The target is the bacterial transcriptional repressor PagR: MMEDEGSTTRGDDTTRESPLPELDLVPMGTLCRAAECLKVMAHPQRLQIVDILMESQARQTEMTVNQIARLCGLPPHQACEHLRLLKGYNLLDSERRGRTVIYRIVDPRLPGLLTCIRRCCDIRNPQTS

The starting binder is a nanobody, numbered sequentially along its chain: QVQLVESGGGSVQAGGSLRLSCAASGVTSSILNMGWFRQAPGKQREFVAAIYADSIPTYYADSVKGRFTITRDNAKNTMYLQMDSLKPEDTAVYYCNANVVYSDRTLERYWGQGTQVTVSS

Co-folded model of the target and the binder:
Amino acid sequence: MMEDEGSTTRGDDTTRESPLPELDLVPMGTLCRAAECLKVMAHPQRLQIVDILMESQARQTEMTVNQIARLCGLPPHQACEHLRLLKGYNLLDSERRGRTVIYRIVDPRLPGLLTCIRRCCDIRNPQTS
Amino acid sequence: QVQLVESGGGSVQAGGSLRLSCAASGVTSSILNMGWFRQAPGKQREFVAAIYADSIPTYYADSVKGRFTITRDNAKNTMYLQMDSLKPEDTAVYYCNANVVYSDRTLERYWGQGTQVTVSS
């Protein structure tokens, strides 16, 4: 931009703006959904529940609310509240098996999020390995 | 229809190596995870290893840790099991498994037909 002609009488030379780079932006709707997932996952007990379900689901071991609660050291009602919240955001689904309910991960992006979080903690505080 | 096809089975001597492959075809949605299970004659099918979509995390049965390595090529929808330091107790039919999540959040589980691995003393 030659802002500099004799007199620069248009004043353009005194207001310098670089054109915006051409970037492939993530759509705002996608960012909103990601933010909701992050807010739901921002709880240590919900992270622990998802970690348990990732392993149990990979091993094809079904987990009841009571088993999840025992593994997390939670009262069953607190585990139930977390599981219902995760289901309400479509991160988990559930299936009734007689008198019990089995939960499973149904968001294909959720395992990657947990893995990313684990790597972050390892980098900052590796002595807890 | 989703189909899983195993390959790479065979016979080796104890201490040898094999590499199993599992190719998934007909996948129109997201594979959540894939895994290997095995069944020896007269025994129940048991978990061997599993891998999630981003190639981590991985999980292994205690009996194979340090000897087997699971990997995944998402572009090909193919999973691999590198089996090193094989022992006679690894003799089994190895089955590929995949858990697929559809847009309506339905989860479906698929199995391959199996591939025989025989480890001789």

All structures and outcomes here are computed predictions, and none comes from an experiment.

The binder's Asn99, in CDR3, only grazes target Gln60. After N99T, does it bind more or less avidly? Apparently neither; predicted binding looks unchanged, so the starting design remains the incumbent. Threonine finds no steady partner, while binder Arg105 trades its salt bridge with target Asp107 for a hydrogen bond to target Asn90.

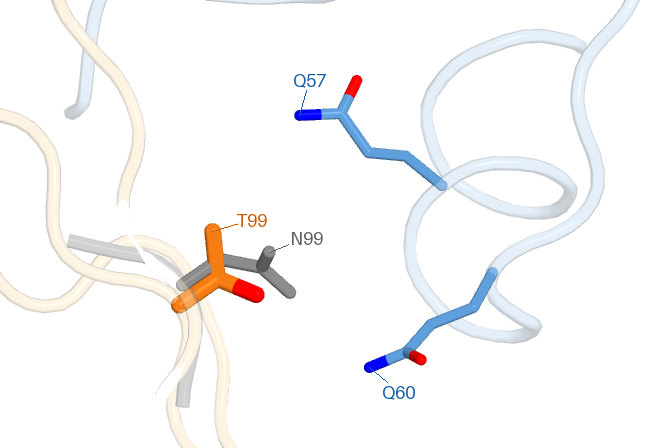
N99T near target Gln57 and Gln60, with the old side chain gray, the new one orange and target residues blue. Dashes in these pictures mark polar contacts in a single prediction; some don't hold up in repeat predictions, and the text doesn't count them.

Tyr59, in the binder's CDR2, lies against target Met54, Glu55 and Ala58. What happens if we go with Y59I? Predicted binding gets weaker, and tyrosine stays. Isoleucine reaches only Glu55, probably because a short, branched side chain cannot cover the helix as a broad ring does.

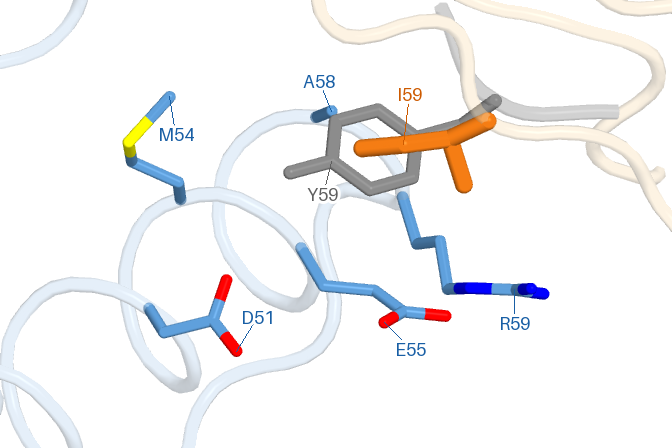
Y59I beside target Met54, Glu55 and Ala58.

In CDR1, binder Leu32 meets target Ile105, Pro108 and Pro111. In CDR2, Ala50 touches target Ala58, and Tyr52 rests on target Met54, Ala58 and Pro111 while hydrogen-bonding to the Met54 backbone. If we introduced L32I+A50P+Y52K, should we expect improvement? No, expect a steep decline; the incumbent stands. The binder has no reliable placement. Lysine may suit this nonpolar patch poorly, and proline may distort the backbone, but their effects cannot be separated.

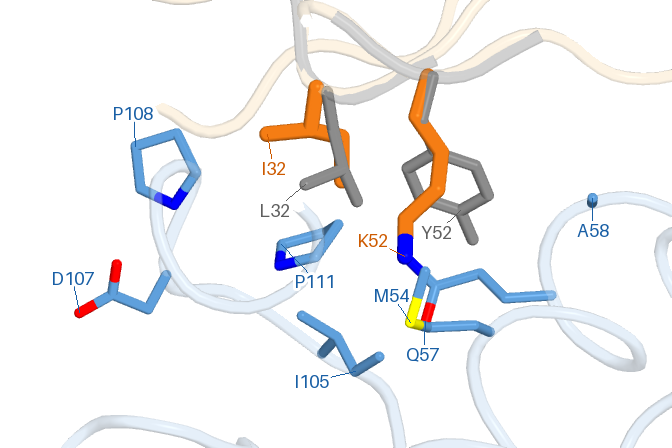
Y52K and L32I overlaid on the earlier pose, near target Met54, Ala58 and Pro111.

On the binder, CDR2's Ser55 has no steady partner and Pro57 touches target Met54, while CDR3's Arg109 leans on target Gln60. Should I prioritize S55G+P57S+R109Q? Yes; predicted binding rises, and this becomes the incumbent. Binder Ser57 and Asp54 both hydrogen-bond to target Thr115, although Gly55 makes no lasting contact and Gln109 only brushes Gln60. A more pliable CDR2 may fit better, but no substitution can be credited alone.

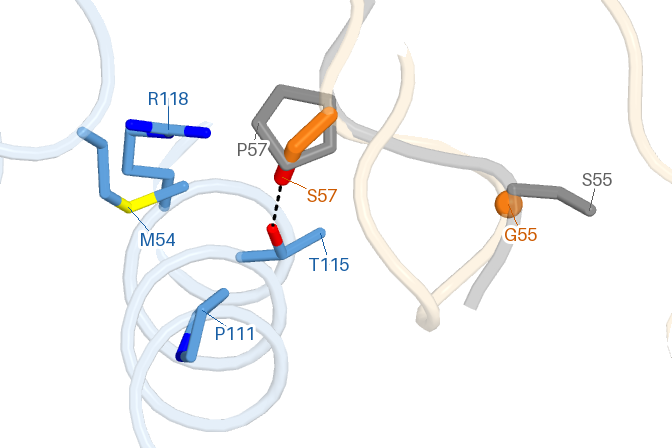
P57S and S55G near target Met54 and Thr115.

Binder Leu32 now touches target Ile105 and Pro111, Asp54 bonds to target Thr115, and Tyr59 still covers its helix. Is L32N+D54K+Y59L harmful or helpful to the complex? Very harmful, by prediction, so it is dropped. No convincing pose emerges, perhaps because two nonpolar contacts are disturbed together and lysine arrives near the target's arginines.

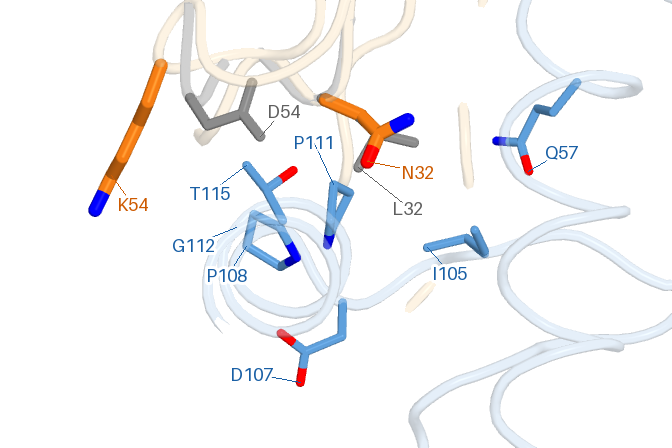
L32N and D54K overlaid on the earlier pose, near target Ile105, Pro111 and Thr115.

Binder Tyr52 bonds to the target's Met54 backbone and Ser57 to its Thr115; CDR3's Arg105 touches target Val106 and pairs with target Asp107. After Y52F+S57D+R105E, is binding more or less avid? Far less, the prediction suggests, and the incumbent stays. The pose is uncertain, but phenylalanine lacks the bonding hydroxyl, and glutamate could repel Asp107.

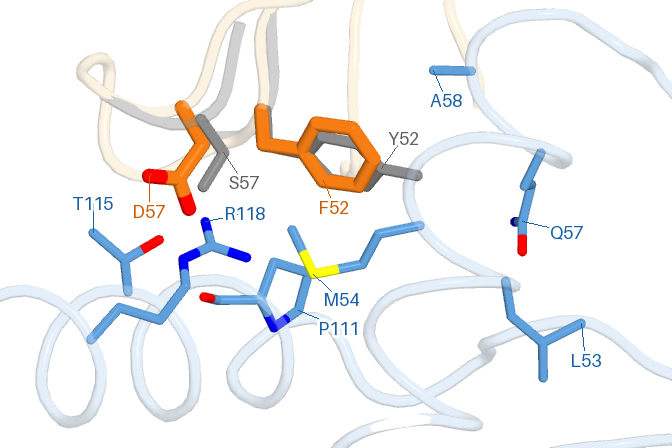
Y52F and S57D overlaid on the earlier pose, near target Met54 and Thr115.

The binder's CDR1 Ser30 touches target Pro108, its CDR3 Asn97 hydrogen-bonds to target Gln60, and its Arg105 pairs with target Asp107. What happens with S30R+N97S+R105A? Predicted binding weakens, so none is kept. Arg30 still meets Pro108, but Ser97 hardly reaches Gln60, and Ala105 just skims target Asp93 and Val106. The two shortened side chains probably give up useful contact.

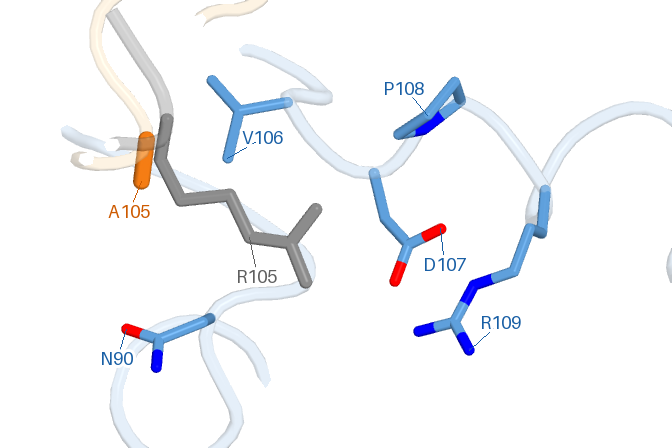
R105A beside target Val106, Asp107 and Arg109.

Binder Leu32 sits on target Ile105 and Pro111, CDR2's Ile56 on target Thr115 and Arg119, and Gln109 grazes target Gln60. Should we expect L32N+I56W+Q109E to improve the binder? No, expect a large decline; the incumbent holds. Trp56 keeps both partners and Glu109 bonds to Gln60, but Asn32 scarcely touches the target and binder Ser30 loses Pro108. A polar residue on that greasy patch is a plausible cause.

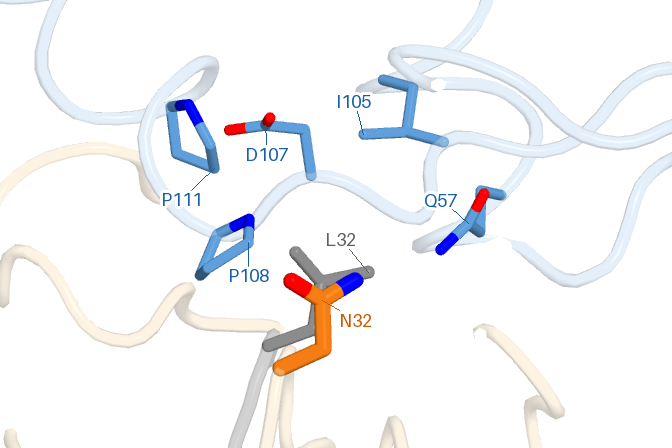
L32N near target Gln57, Ile105 and Pro108.

Should I prioritize L32Y+I56V+R105K, replacing the binder residues that meet target Ile105 and Pro111, Thr115 and Arg119, and Val106 and Asp107, respectively? No; predicted binding falls, and it is set aside. Tyr32 keeps its packing and bonds to target Gln57, while binder Tyr59 bonds to target Arg118. Val56 loses Arg119, and Lys105 swaps the salt bridge for a bond to the target's Asn90 backbone. These mixed changes do not clearly explain the decline.

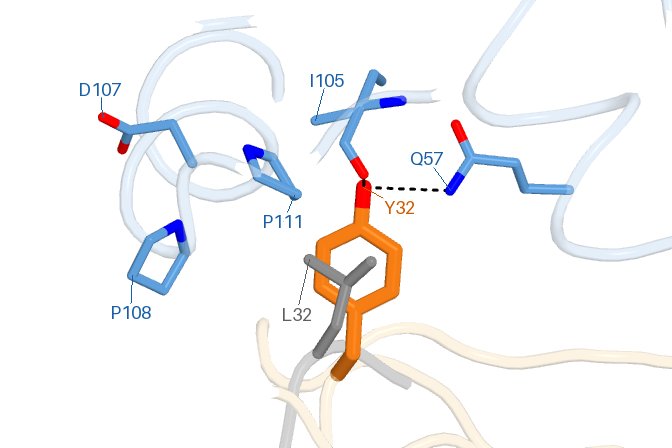
L32Y near target Gln57, Ile105 and Pro111.

Binder Ser30 touches target Pro108, Tyr52 bonds to the target's Met54 backbone, and Arg105 pairs with target Asp107. Is S30I+Y52F+R105G harmful or helpful? Harmful in the model, so the incumbent remains. Ile30 and Phe52 preserve the packing, but the backbone bond disappears and Gly105 makes only glancing contact. Those losses seem to outweigh gains elsewhere, including a bond from binder Asn33 to target Gln57.

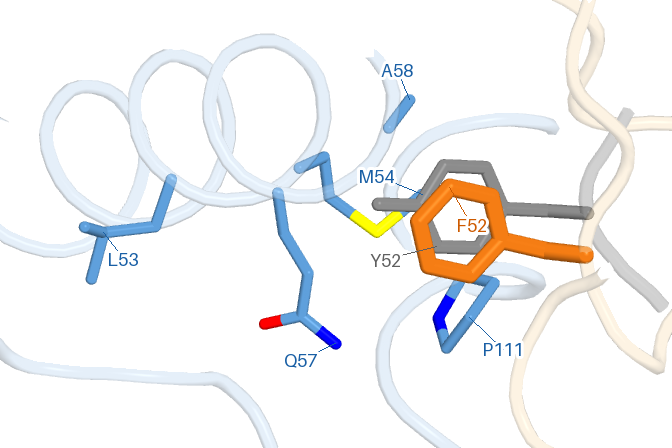
Y52F among target Met54, Ala58 and Pro111.

Binder Ile56 rests against target Thr115 and Arg119. After I56G, does the binder hold on more or less avidly? More avidly, the prediction indicates, making this the incumbent. Glycine has no steady contact, but binder Asp54 leaves Thr115, settles against target Arg109 and forms a backbone-to-backbone hydrogen bond with target Gly112. Removing the side chain probably lets CDR2 bend into a closer fit.

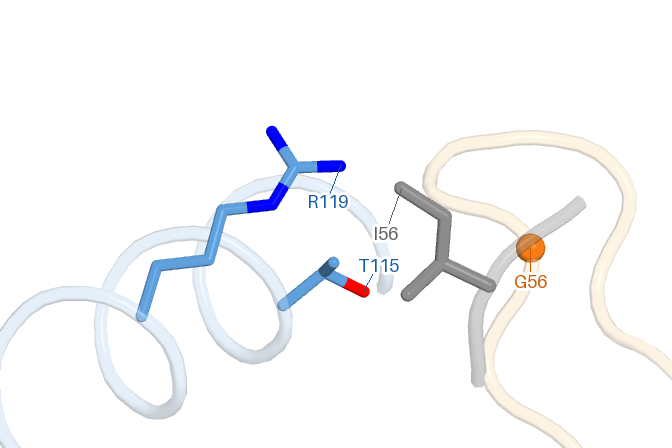
I56G beside target Thr115 and Arg119.

The binder's CDR1 Ser29 has no steady partner, its Asp54 touches target Arg109 and Gly112, and its Asn99 grazes target Gln60. What happens with S29G+D54V+N99Q? Predicted binding improves, and all three carry forward. Gly29 stays clear of the target, Val54 keeps aspartate's contacts, and binder Leu32 gains target Pro108. Gln99 hydrogen-bonds to both the side chain and backbone of target Gln57, so its extra reach may help, though it is not tested alone.

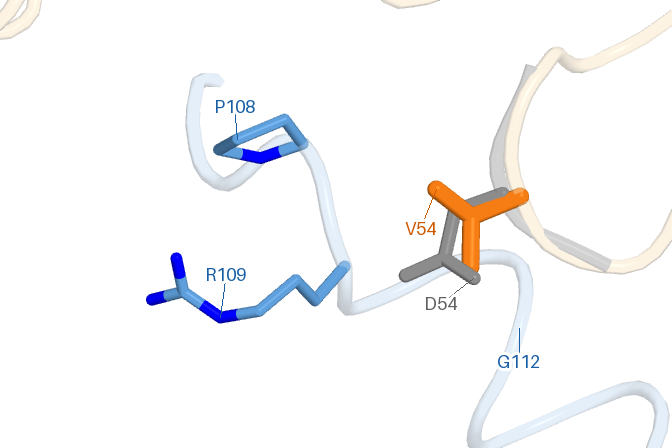
D54V near target Pro108, Arg109 and Gly112.

Binder Arg105 packs against target Val106, bonds to its backbone and pairs with target Asp107, but lies near the positive target Arg109. If we introduced R105K, should we expect improvement? No, expect no meaningful change; arginine stays. Lysine keeps only the Val106 packing. The salt bridge thus seems dispensable, perhaps because nearby repulsion offsets it.

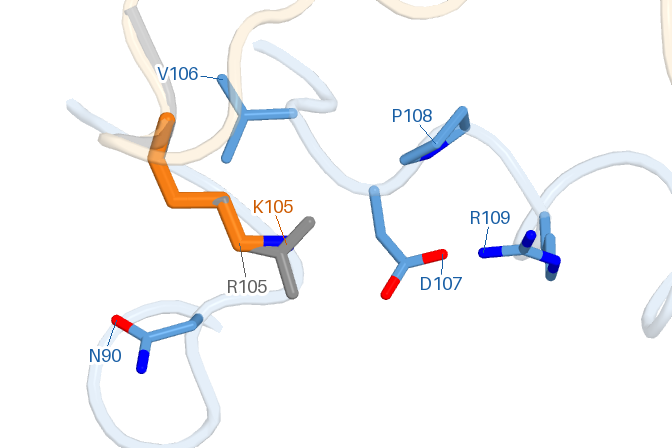
R105K beside target Val106, Asp107 and Arg109.

Binder Leu32 covers target Pro108 and Pro111, Tyr59 lines the target's Met54 helix, and Asn97 bonds to target Gln60. Should I prioritize L32F+Y59H+N97F? No; predicted binding falls sharply, and the incumbent stays. The model cannot place this binder with confidence. The new phenylalanines may crowd the interface, and the one at 97 cannot hydrogen-bond through its side chain.

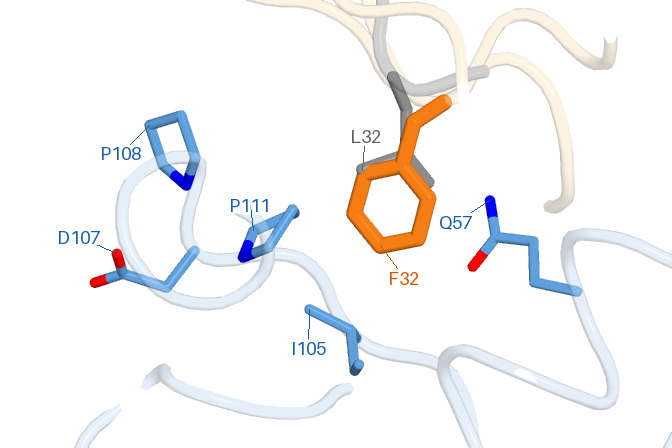
L32F overlaid on the earlier pose, near target Pro108 and Pro111.

Binder Tyr52 still spans target Met54, Ala58 and Pro111 and bonds to the Met54 backbone. Is Y52D harmful or helpful? It is predicted to be severely harmful, so tyrosine remains. Aspartate forms a salt bridge with target Arg118 but surrenders all the ring's contacts, and the binder's bonds to target Gly112 and Thr115 also vanish. The ring appears to position much of CDR2, which one charge pair cannot do.

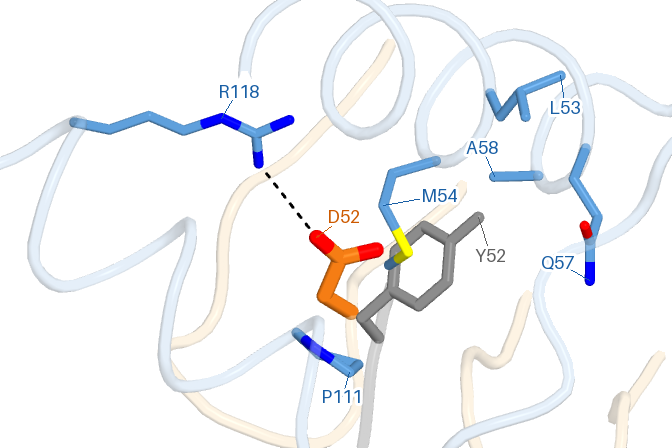
Y52D near target Met54, Pro111 and Arg118.

Binder Val54 touches target Arg109 and bonds backbone to backbone with target Gly112. After V54E, is binding more or less avid? Apparently neither; the prediction barely moves, and valine stays. Glutamate retains both interactions without forming a salt bridge. The backbone probably matters more here than the side chain.

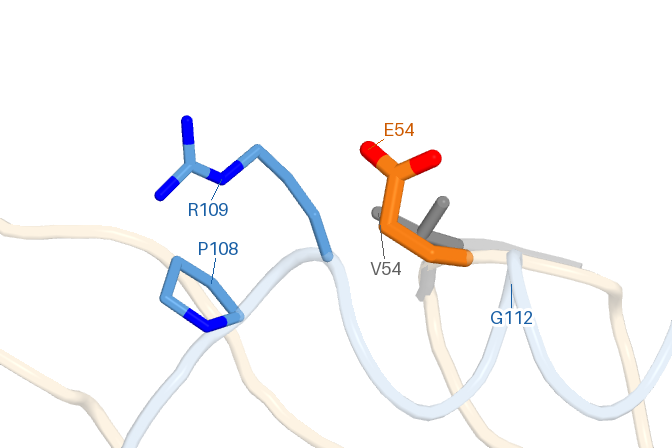
V54E near target Arg109 and Gly112.

Binder Ser57 bonds to target Thr115, Arg105 engages target Val106 and Asp107, and Gln109 now bonds to target Gln60. What happens with S57Q+R105Y+Q109I? Nothing much; predicted binding is roughly level, and the incumbent stands. Gln57 packs against target Met54, Thr115 and Arg118, Tyr105 against Asn90, and Ile109 against Gln60, while binder Gly55 gains a backbone bond to target Arg119. These contacts may compensate for the lost polar ones.

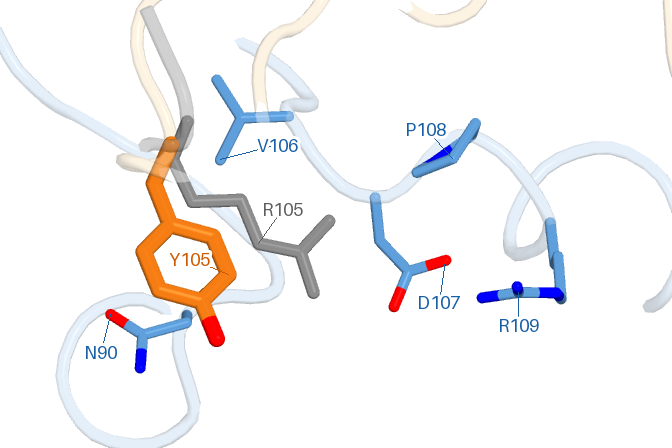
R105Y near target Asn90, Val106 and Asp107.

Binder Leu32 meets target Pro108 and Pro111, Tyr59 meets target Met54, Glu55 and Ala58, and CDR3's Leu107 meets target Arg104. Should we expect improvement from L32E+Y59R+L107N? No, expect a major decline; none is adopted. No dependable pose is found, plausibly because three packing residues become charged or polar at once.

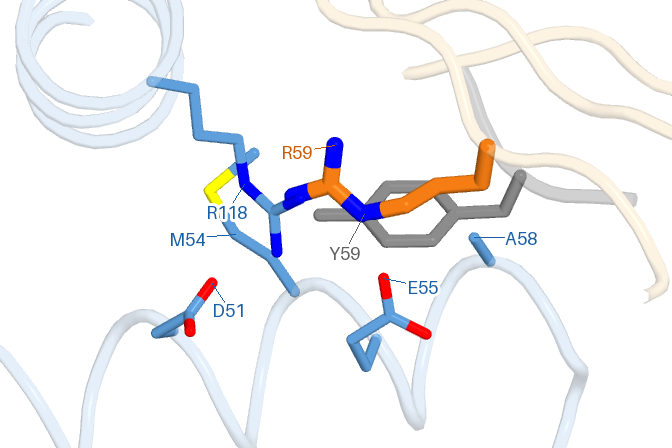
Y59R overlaid on the earlier pose, near target Met54, Glu55 and Ala58.

The best design overall carries S29G+D54V+S55G+I56G+P57S+N99Q+R109Q, and is predicted to bind far better than the start, with a confidently modelled interface: QVQLVESGGGSVQAGGSLRLSCAASGVTGSILNMGWFRQAPGKQREFVAAIYAVGGSTYYADSVKGRFTITRDNAKNTMYLQMDSLKPEDTAVYYCNAQVVYSDRTLEQYWGQGTQVTVSS

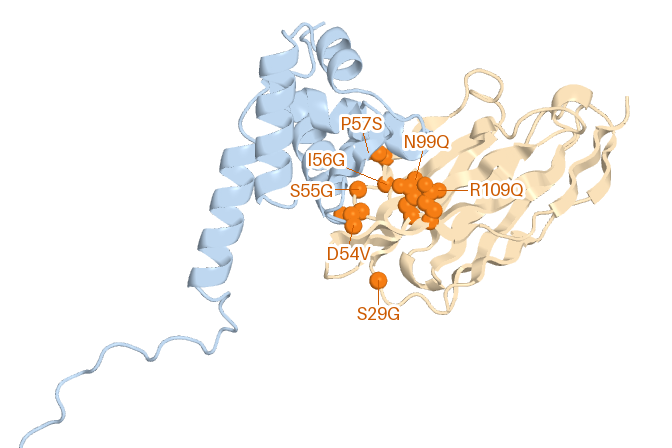
The final complex, with the target pale blue, the binder pale orange and side chains that differ from the start as orange spheres.

Against PagR, the predictions favor tyrosines at binder positions 52 and 59, covering the target surface around Met54 and Ala58, with Tyr52 also reaching Pro111 and the Met54 backbone. Leucine looks best at binder position 32, beside target Pro108 and Pro111, although its replacements were only tried in combinations. Glycine at binder position 56 seems to let the backbone at 54 bond to target Gly112. Binder Asn97 and Gln99 supply amides for target Gln60 and Gln57, while framework Phe37, Phe47 and Trp111 pack along target Ala58 to Gln60.

Binder positions 54 and 105, and perhaps 57 and 109, allow some variety, though designs with alanine, glycine or glutamate at 105 all fared worse. Above all, the predictions argue against shrinking either tyrosine, putting charged or small polar groups on the nonpolar patch, or giving up its packing for a salt bridge.